Researcher: What surface of the target, endoribonuclease YbeY from the Patescibacteria group, does this nanobody cover?

Target: MIRYELNQSRLKGGRRVKEADVARTLKAVSEALRLRRDTEISVAFVSEKQMRAFNKEWRGKDTVTDVLSFGRLERAEKAERGEMAEILICYEQAKRQAEEMSHSVRDEILFLLVHGILHLSGYDHERPADAKRMFPLQTRILTRLGVDPRI

Starting binder: QVQLVESGGGLVQAGGSLRLSCAASGSVSSILNAGWYRQAPGKQRELVAAIFLAGNTRYADSVKGRFTISRGNAKNTVYLQMNSLSVEDTAVYYCAAIVLKKPPGGGVLTNEEYWGQGTQVTVSS

Predicted structure:
Amino acid sequence: MIRYELNQSRLKGGRRVKEADVARTLKAVSEALRLRRDTEISVAFVSEKQMRAFNKEWRGKDTVTDVLSFGRLERAEKAERGEMAEILICYEQAKRQAEEMSHSVRDEILFLLVHGILHLSGYDHERPADAKRMFPLQTRILTRLGVDPRI
Amino acid sequence: QVQLVESGGGLVQAGGSLRLSCAASGSVSSILNAGWYRQAPGKQRELVAAIFLAGNTRYADSVKGRFTISRGNAKNTVYLQMNSLSVEDTAVYYCAAIVLKKPPGGGVLTNEEYWGQGTQVTVSS
């Protein structure tokens, strides 16, 4: 099991994700990607203001986005040492997206976790060829978690 | 050319303290997340402490309560305060960080992982 921290202190209790759900998600994706056990993943919820500022500074886009992720995650056989990654999620944007897609905020958050970690592992979906590699893996992981992969 | 430069290592008596510094230089906007790793002779490199952009931290069990990772006032600096040092803390300490870089002509910022050259910490009994 990789190591992780979950920081949701800014969320009111009813909005918080169950830690067991996050742990199960990170376990599933880390196993699928064969990450080293000494990998460190930080998951944190940030405000819309913070996310907009980060997105503007790092992507040049002056708007809120749902997730930003940092770091690089490689398979254990290729990694020389444990690696660090950070996933930042905007709860309010995730909630808006969940409502638009008619599914729970919990499922949207778990989707964003899987999606963000896959990006850190070198997966992409901007080109059709890249999407053909990423989406089947994403779907398999989400299905194991009981999350609708068609989000 | 981004570089991470460690400083503050050296020889210290058991029970003493040292403060390690890690500074990013070059075309750096900020350090996003950072960690201190150590490697003792004949052992695998291990994470000692990490600090993340959201402000949370993580410590190896062997250093909890003795070591503190923190950011400097400048966005390009990270510290490791090491107290109550023992012989088992003797190692080469490495700073590693994800650094947000500014492209020369503007446009999309990039982030990359960098490692310092390491600084020796030796604790004598």
């Amino acid at each position: 099991m990789i190591r992780y921290e979950l920081n949701q202190s800014r969320l009111k209790g009813g909005r918080r994700v169950k830690e067991a759900d996050v742990a199960r998600t990170l376990k599933a994706v880390s196993e699928a990607l064969r990450l080293r056990r000494d990998t460190e993943i930080s998951v944190a919820f940030v405000s819309e203001k913070q996310m907009r500022a980060f997105n503007k500074e790092w992507r040049g886009k002056d708007t809120v986005t749902d997730v930003l992720s940092f770091g690089r995650l490689e398979r254990a056989e290729k990694a020389e040492r444990g690696e660090m990654a950070e996933i930042l999620i905007c709860y309010e944007q995730a909630k808006r997206q969940a409502e638009e897609m008619s599914h729970s905020v919990r499922d949207e958050i778990l989707f964003l976790l899987v999606h963000g970690i896959l990006h850190l592992s070198g997966y992409d979906h901007e080109r059709p060829a890249d999407a053909k590699r990423m989406f089947p893996l994403q779907t398999r992981i989400l299905t194991r978690l009981g999350v609708d992969p068609r989000i | 050319q981004v570089q991470l430069v460690e400083s503050g290592g050296g020889l210290v008596q058991a029970g003493g303290s040292l403060r390690l510094s890690c500074a990013a230089s070059g075309s750096v906007s900020s350090i996003l997340n950072a960690g201190w790793y150590r490697q003792a002779p004949g052992k695998q490199r291990e994470l000692v402490a990490a600090i993340f952009l959201a402000g949370n931290t993580r410590y190896a069990d062997s250093v909890k309560g003795r070591f503190t990772i923190s950011r400097g006032n400048a966005k390009n600096t990270v510290y490791l305060q090491m107290n109550s040092l023992s012989v088992e803390d003797t190692a080469v300490y490495y700073c590693a960080a994800i650094v947000l870089k500014k492209p020369p002509g503007g446009g999309v910022l990039t982030n990359e992982e960098y490692w310092g050259q390491g600084t020796q910490v030796t604790v004598s009994s």

Modeller: It covers an aromatic patch of target Phe54, Trp58 and Phe70, polar strand residues including Glu5, Glu40, Ser42 and Glu86, and the loop around Arg81. The structures are computed, and every effect on binding is a model's assessment of the interface, with nothing measured. Each variant makes swaps in the incumbent, the best binder so far.

Researcher: In the binder's CDR3, Asn111 grazes target Gly71. What does Asn111 to Ser do?

Modeller: It ranks about the same, so the starting design stays. Serine only brushes target Trp58, suggesting a peripheral position. Elsewhere, binder Ser29 loses its hydrogen bond to target Glu57 at no evident cost.

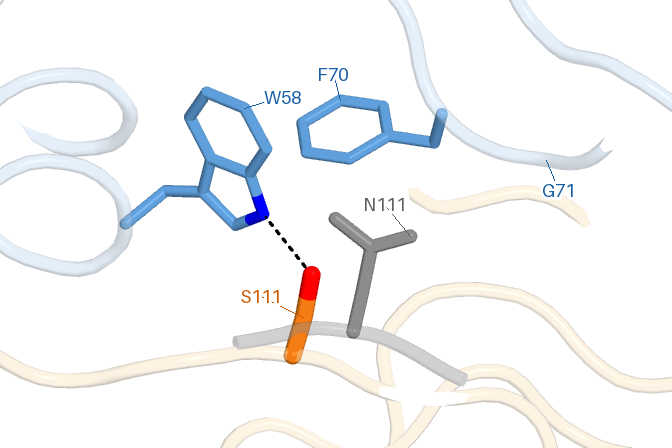
Asn111 to Ser, with the old side chain gray, the new one orange, and target Trp58, Phe70 and Gly71 blue. These views use one predicted model apiece and draw its polar contacts as dashes; some don't hold up in repeat predictions, and the text doesn't count them.

Researcher: What about Leu53 to Ile with Val108 to Asp? Leu53, in CDR2, rests on target Phe54 and Phe70, its backbone hydrogen-bonded to Glu86. Val108, in CDR3, skims target Trp58.

Modeller: The pair scores above the start and becomes the incumbent. Ile53 keeps those contacts and adds packing against target Trp58 and Glu86, while Asp108 has no stable partner. Either broader packing or a more water-friendly loop residue could be responsible.

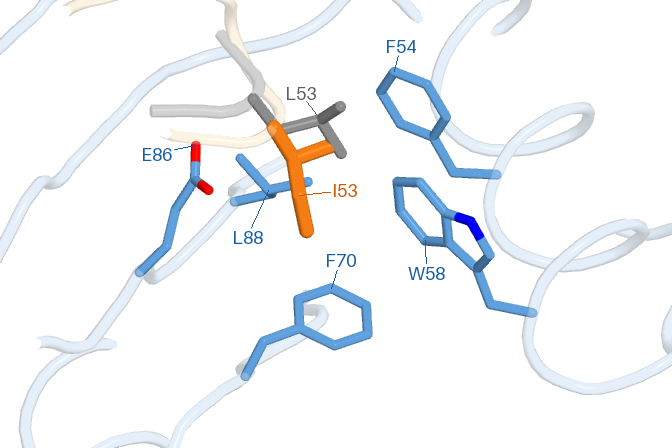
Leu53 to Ile among target Phe54, Trp58, Phe70, Glu86 and Leu88.

Researcher: And Asn111 to Ser on this background, where the asparagine just reaches target Phe70?

Modeller: The ranking is essentially level, and the incumbent stays. Serine makes no lasting contact, so there is probably little to gain or lose here.

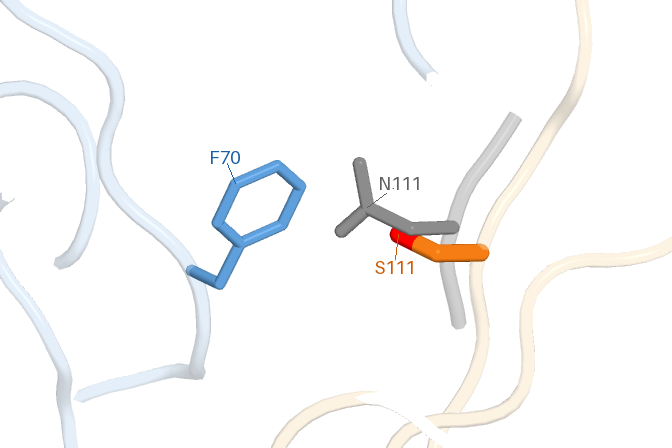
Asn111 to Ser near target Phe70.

Researcher: Take Asn33 to Tyr with Ile53 to Leu. Asn33, in CDR1, lightly touches target Phe70, Met84, Ala85 and Glu86, while Ile53 covers the aromatic patch.

Modeller: The calculation disfavors this variant, so neither swap is kept. Tyr33 lies against target Gly71 and Met84 and hydrogen-bonds to the Met84 backbone, but binder Ile98 loses target Gly71. Leu53 gives up packing on target Trp58 and Glu86. The bulky ring may displace a neighbor, though the two effects aren't separated.

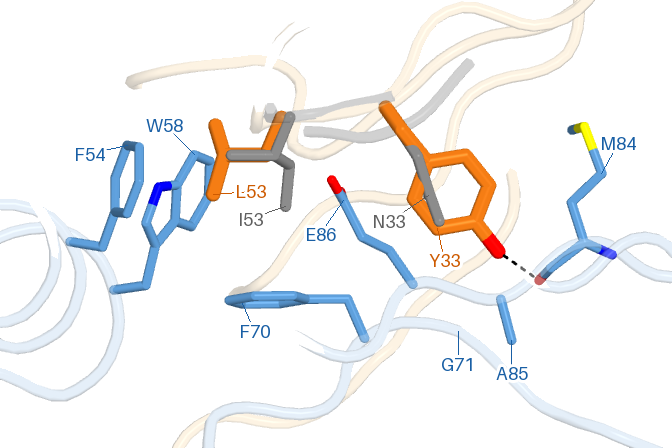
Asn33 to Tyr and Ile53 to Leu, with target residues including Phe54, Trp58, Gly71 and Met84.

Researcher: How do Leu32 to Tyr and Phe52 to Leu fare together? Leu32, in CDR1, sits against target Trp58 and Phe70, and Phe52, in CDR2, against target Ser42, Met84 and Glu86.

Modeller: They rank far worse and are dropped. Tyr32 hydrogen-bonds to target Glu57 and keeps Trp58 but leaves Phe70. Leu52 retains only target Glu86. The lost packing plausibly outweighs the added hydrogen bonding, with either swap a possible cause.

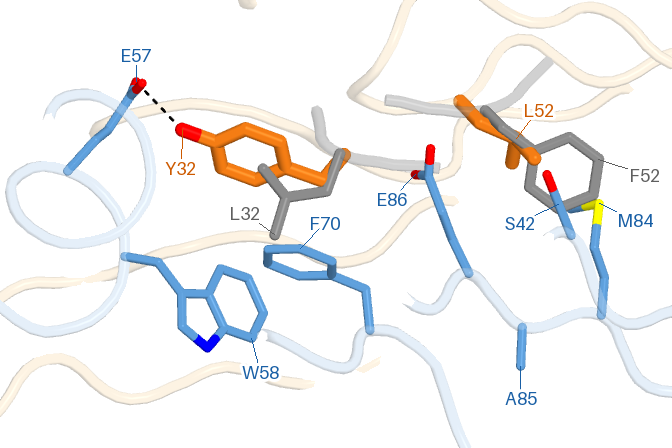
Leu32 to Tyr and Phe52 to Leu, with target residues including Ser42, Glu57, Trp58, Phe70 and Glu86.

Researcher: What about Leu32 to Asn alone, at that spot against target Trp58 and Phe70?

Modeller: It is predicted to bind better and takes over as incumbent. Asn32 still meets both rings. Binder Ser30 now reaches target Trp58, binder Ile53 reaches target Leu88, and binder Asn56 hydrogen-bonds to target Asn7. A compact amide can lie against aromatic rings and may let the surrounding loops settle closer.

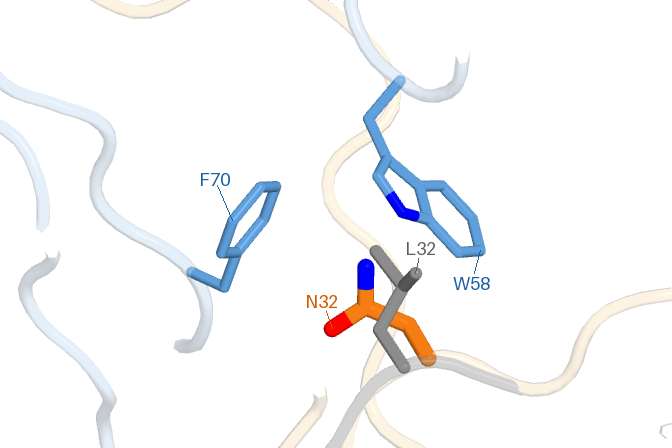
Leu32 to Asn beside target Trp58 and Phe70.

Researcher: Consider Phe52 to Arg with Asn56 to Gly, both in CDR2. The ring covers target Ser42, Met84, Ala85 and Glu86, and the amide hydrogen-bonds to target Asn7 and Ser42.

Modeller: This scores far below the incumbent and is discarded. The binder cannot be placed reliably, so its new contacts are unknown. Losing the ring's flat surface, losing the hydrogen bonds or loosening the loop with glycine could each contribute.

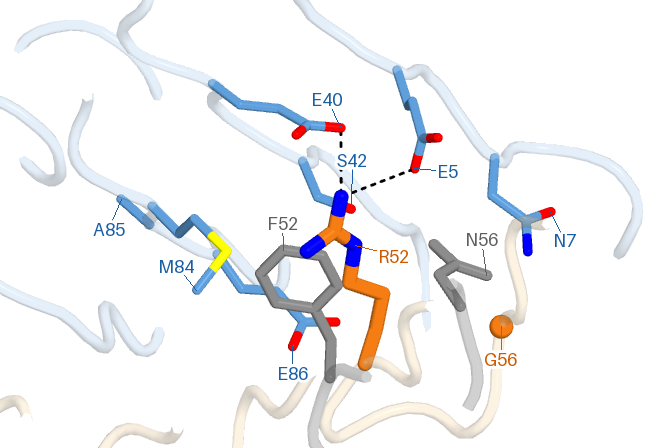
Phe52 to Arg and Asn56 to Gly, with target residues including Asn7, Ser42, Met84 and Glu86.

Researcher: Leu109 in CDR3 has no consistent target contact here. What happens with Leu109 to Phe?

Modeller: Predicted binding is about unchanged, so leucine remains. The ring leans on target Arg59, and binder Asn33 gains hydrogen bonds, but framework packing on target Arg81 and Glu40 disappears. These changes may cancel.

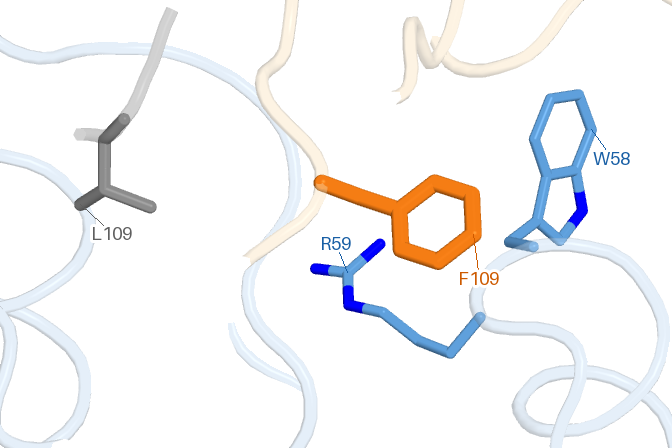
Leu109 to Phe near target Trp58 and Arg59, with the old binder overlaid on the new pose.

Researcher: And Ile53 to Phe? The isoleucine now nestles against target Phe54, Phe70 and Leu88.

Modeller: The modelled interaction gets weaker, and the swap is rejected. Phe53 keeps the backbone bond to target Glu86 and meets Phe54 and Trp58, but loses Phe70 and Leu88. A rigid ring probably fits this space less well than a branched aliphatic chain.

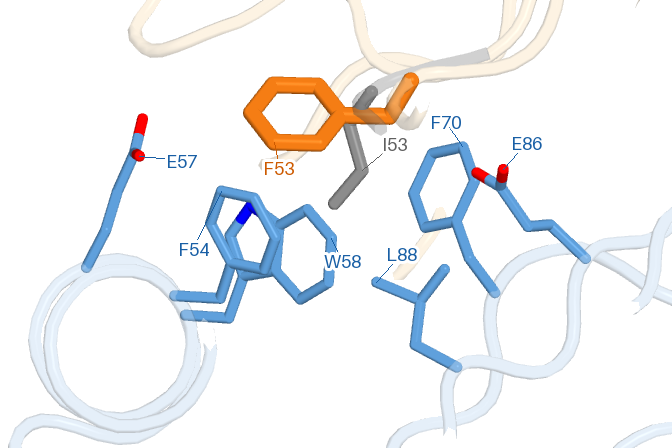
Ile53 to Phe, with target residues including Phe54, Trp58, Phe70 and Leu88.

Researcher: What does Pro104 to Arg do, at a CDR3 position with no regular target partner?

Modeller: It scores about level, leaving the incumbent in place. Arginine finds no partner either, which likely explains the indifference, although some contacts shift elsewhere.

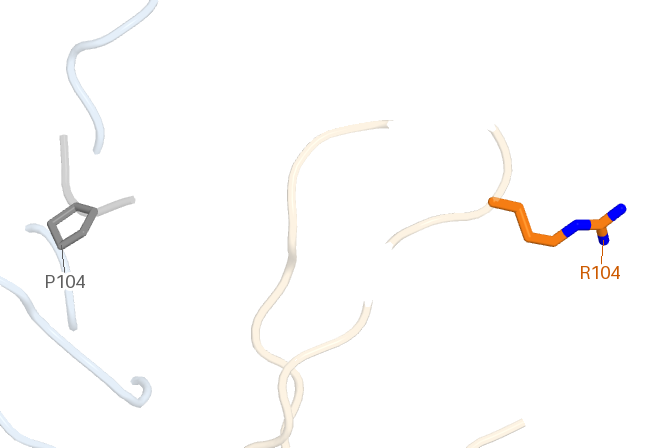
Pro104 to Arg, with the old binder overlaid on the new pose and no target residue close enough to draw.

Researcher: How about Asn32 to Asp with Pro103 to Ala? Asn32 contacts target Trp58 and Phe70, whereas Pro103 in CDR3 touches nothing consistently.

Modeller: That variant ranks worse and isn't carried forward. Asp32 holds target Trp58 but loses Phe70, and Ala103 remains unengaged. A charge may be costly beside those rings, though removing proline could also loosen CDR3.

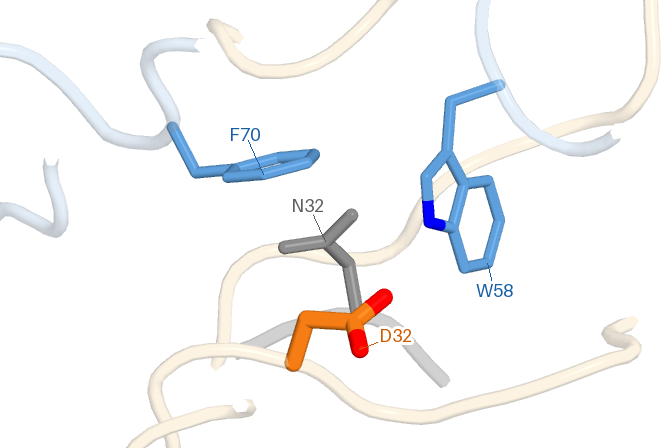
Asn32 to Asp beside target Trp58 and Phe70.

Researcher: Take Asn56 to Ile with Gly107 to His. Asn56 hydrogen-bonds to target Asn7 and Ser42, and Gly107 in CDR3 lacks a stable contact.

Modeller: The pair is predicted to bind far worse, so the incumbent stands. Ile56 presses against target Glu5 and Asn7, but its side chain cannot hydrogen-bond. His107 finds no partner. The lost polar bonds are a plausible cause, but replacing glycine might also strain its loop.

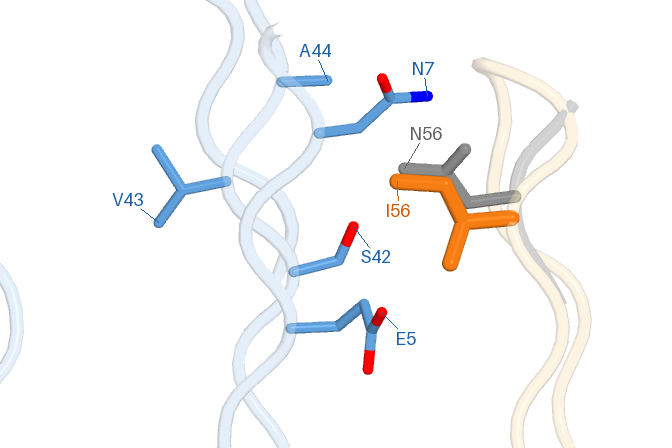
Asn56 to Ile, with target residues including Glu5, Asn7 and Ser42.

Researcher: What about Ile53 to Leu by itself, where isoleucine contacts target Phe54, Phe70 and Leu88?

Modeller: The calculation favors it, making it the incumbent. Leu53 trades target Leu88 for Trp58, spanning the aromatic patch while keeping its backbone bond to Glu86. Binder Asn33 gains a hydrogen bond to the target's Met84 backbone, and binder Tyr37 one to target Glu83. Leucine's branching seems to suit this background. That casts suspicion on Tyr33 in the earlier pairing, although position 32 differs there.

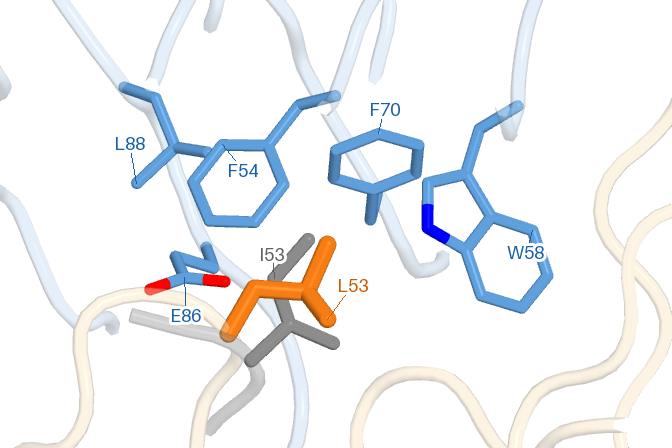
Ile53 to Leu among target Phe54, Trp58, Phe70, Glu86 and Leu88.

Researcher: And Asn33 to Ala with Leu109 to Phe? Asn33 now hydrogen-bonds to target Glu86 and the Met84 backbone, while Leu109 lies on target Trp58 and Arg59.

Modeller: The modelled interaction gets far weaker, and both swaps are dropped. Ala33 merely grazes target Met84, whereas Phe109 keeps leucine's partners. Since Phe109 alone is neutral on an earlier background, losing Asn33's hydrogen bonds is the likelier cause.

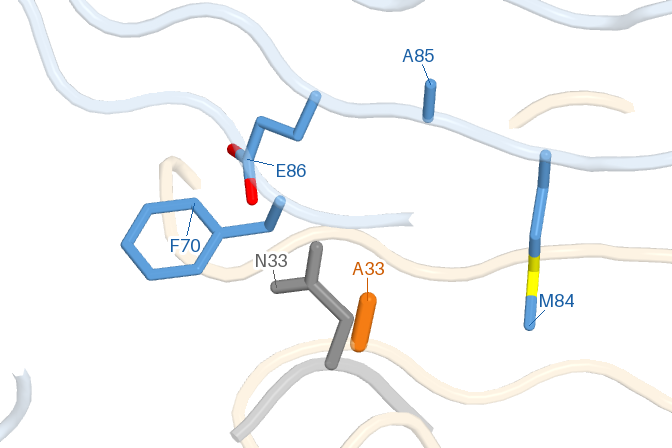
Asn33 to Ala near target Phe70, Met84, Ala85 and Glu86.

Researcher: Ala97, at the base of CDR3, brushes target Met84. What does Ala97 to Leu do?

Modeller: It scores below the incumbent, so alanine stays. Leu97 makes no stable target contact, while binder Asn33 and Tyr37 lose their hydrogen bonds to target Met84 and Glu83. The extra bulk may disturb how those residues meet the target loop.

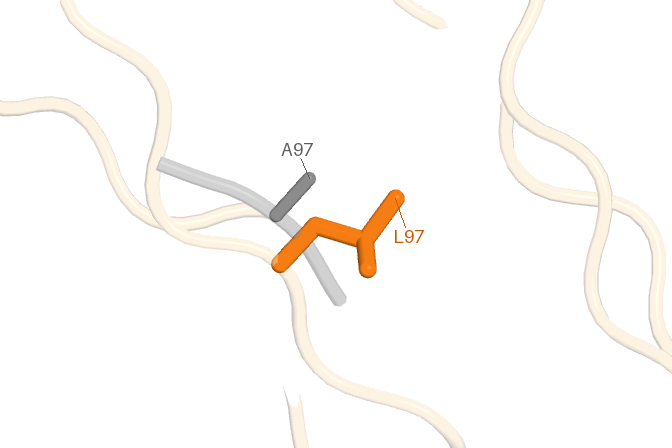
Ala97 to Leu, with no target residue close enough to draw.

Researcher: Which design comes out best overall?

Modeller: The one carrying Leu32 to Asn and Val108 to Asp, with position 53 back at leucine. It ranks far better than the start, and its interface is confidently predicted.

Final binder: QVQLVESGGGLVQAGGSLRLSCAASGSVSSINNAGWYRQAPGKQRELVAAIFLAGNTRYADSVKGRFTISRGNAKNTVYLQMNSLSVEDTAVYYCAAIVLKKPPGGGDLTNEEYWGQGTQVTVSS

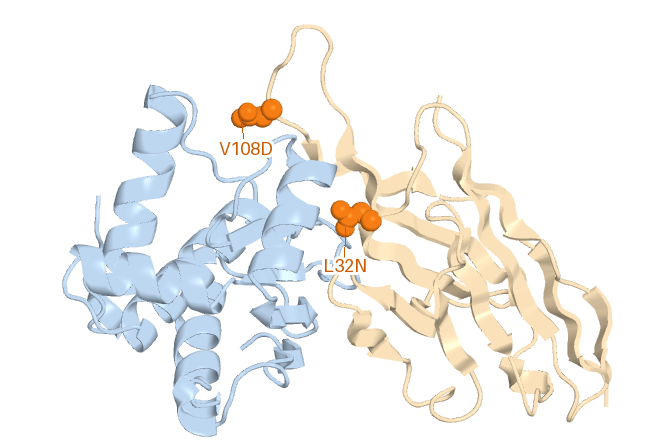
The final complex, with the target pale blue, the binder pale orange and side chains that differ from the start as orange spheres.

Researcher: So what does this target want from a binder?

Modeller: Against the target's aromatic patch, the predictions favor a compact, neutral asparagine at binder position 32 and a branched aliphatic residue at 53, preferably leucine alongside Asn32. Target Glu86 takes hydrogen bonds from the binder's backbone at 53 and 54 and from Asn33, while binder Arg58 forms salt bridges with target Glu5 and Glu40.

They also favor keeping the binder's Phe52 ring over target Ser42, Met84 and Glu86, and hydrogen-bonding amides at binder positions 33 and 56, though that evidence comes from paired swaps. Binder Asp108's own contribution is unresolved, and it ends up near the like charge of target Glu126. The single swaps at 104, 109 and 111 make little difference. The predictions argue against a ring at 53 and bulk at 97 and, less certainly, against tyrosine or a negative charge at 32 and either enlarging or trimming Asn33.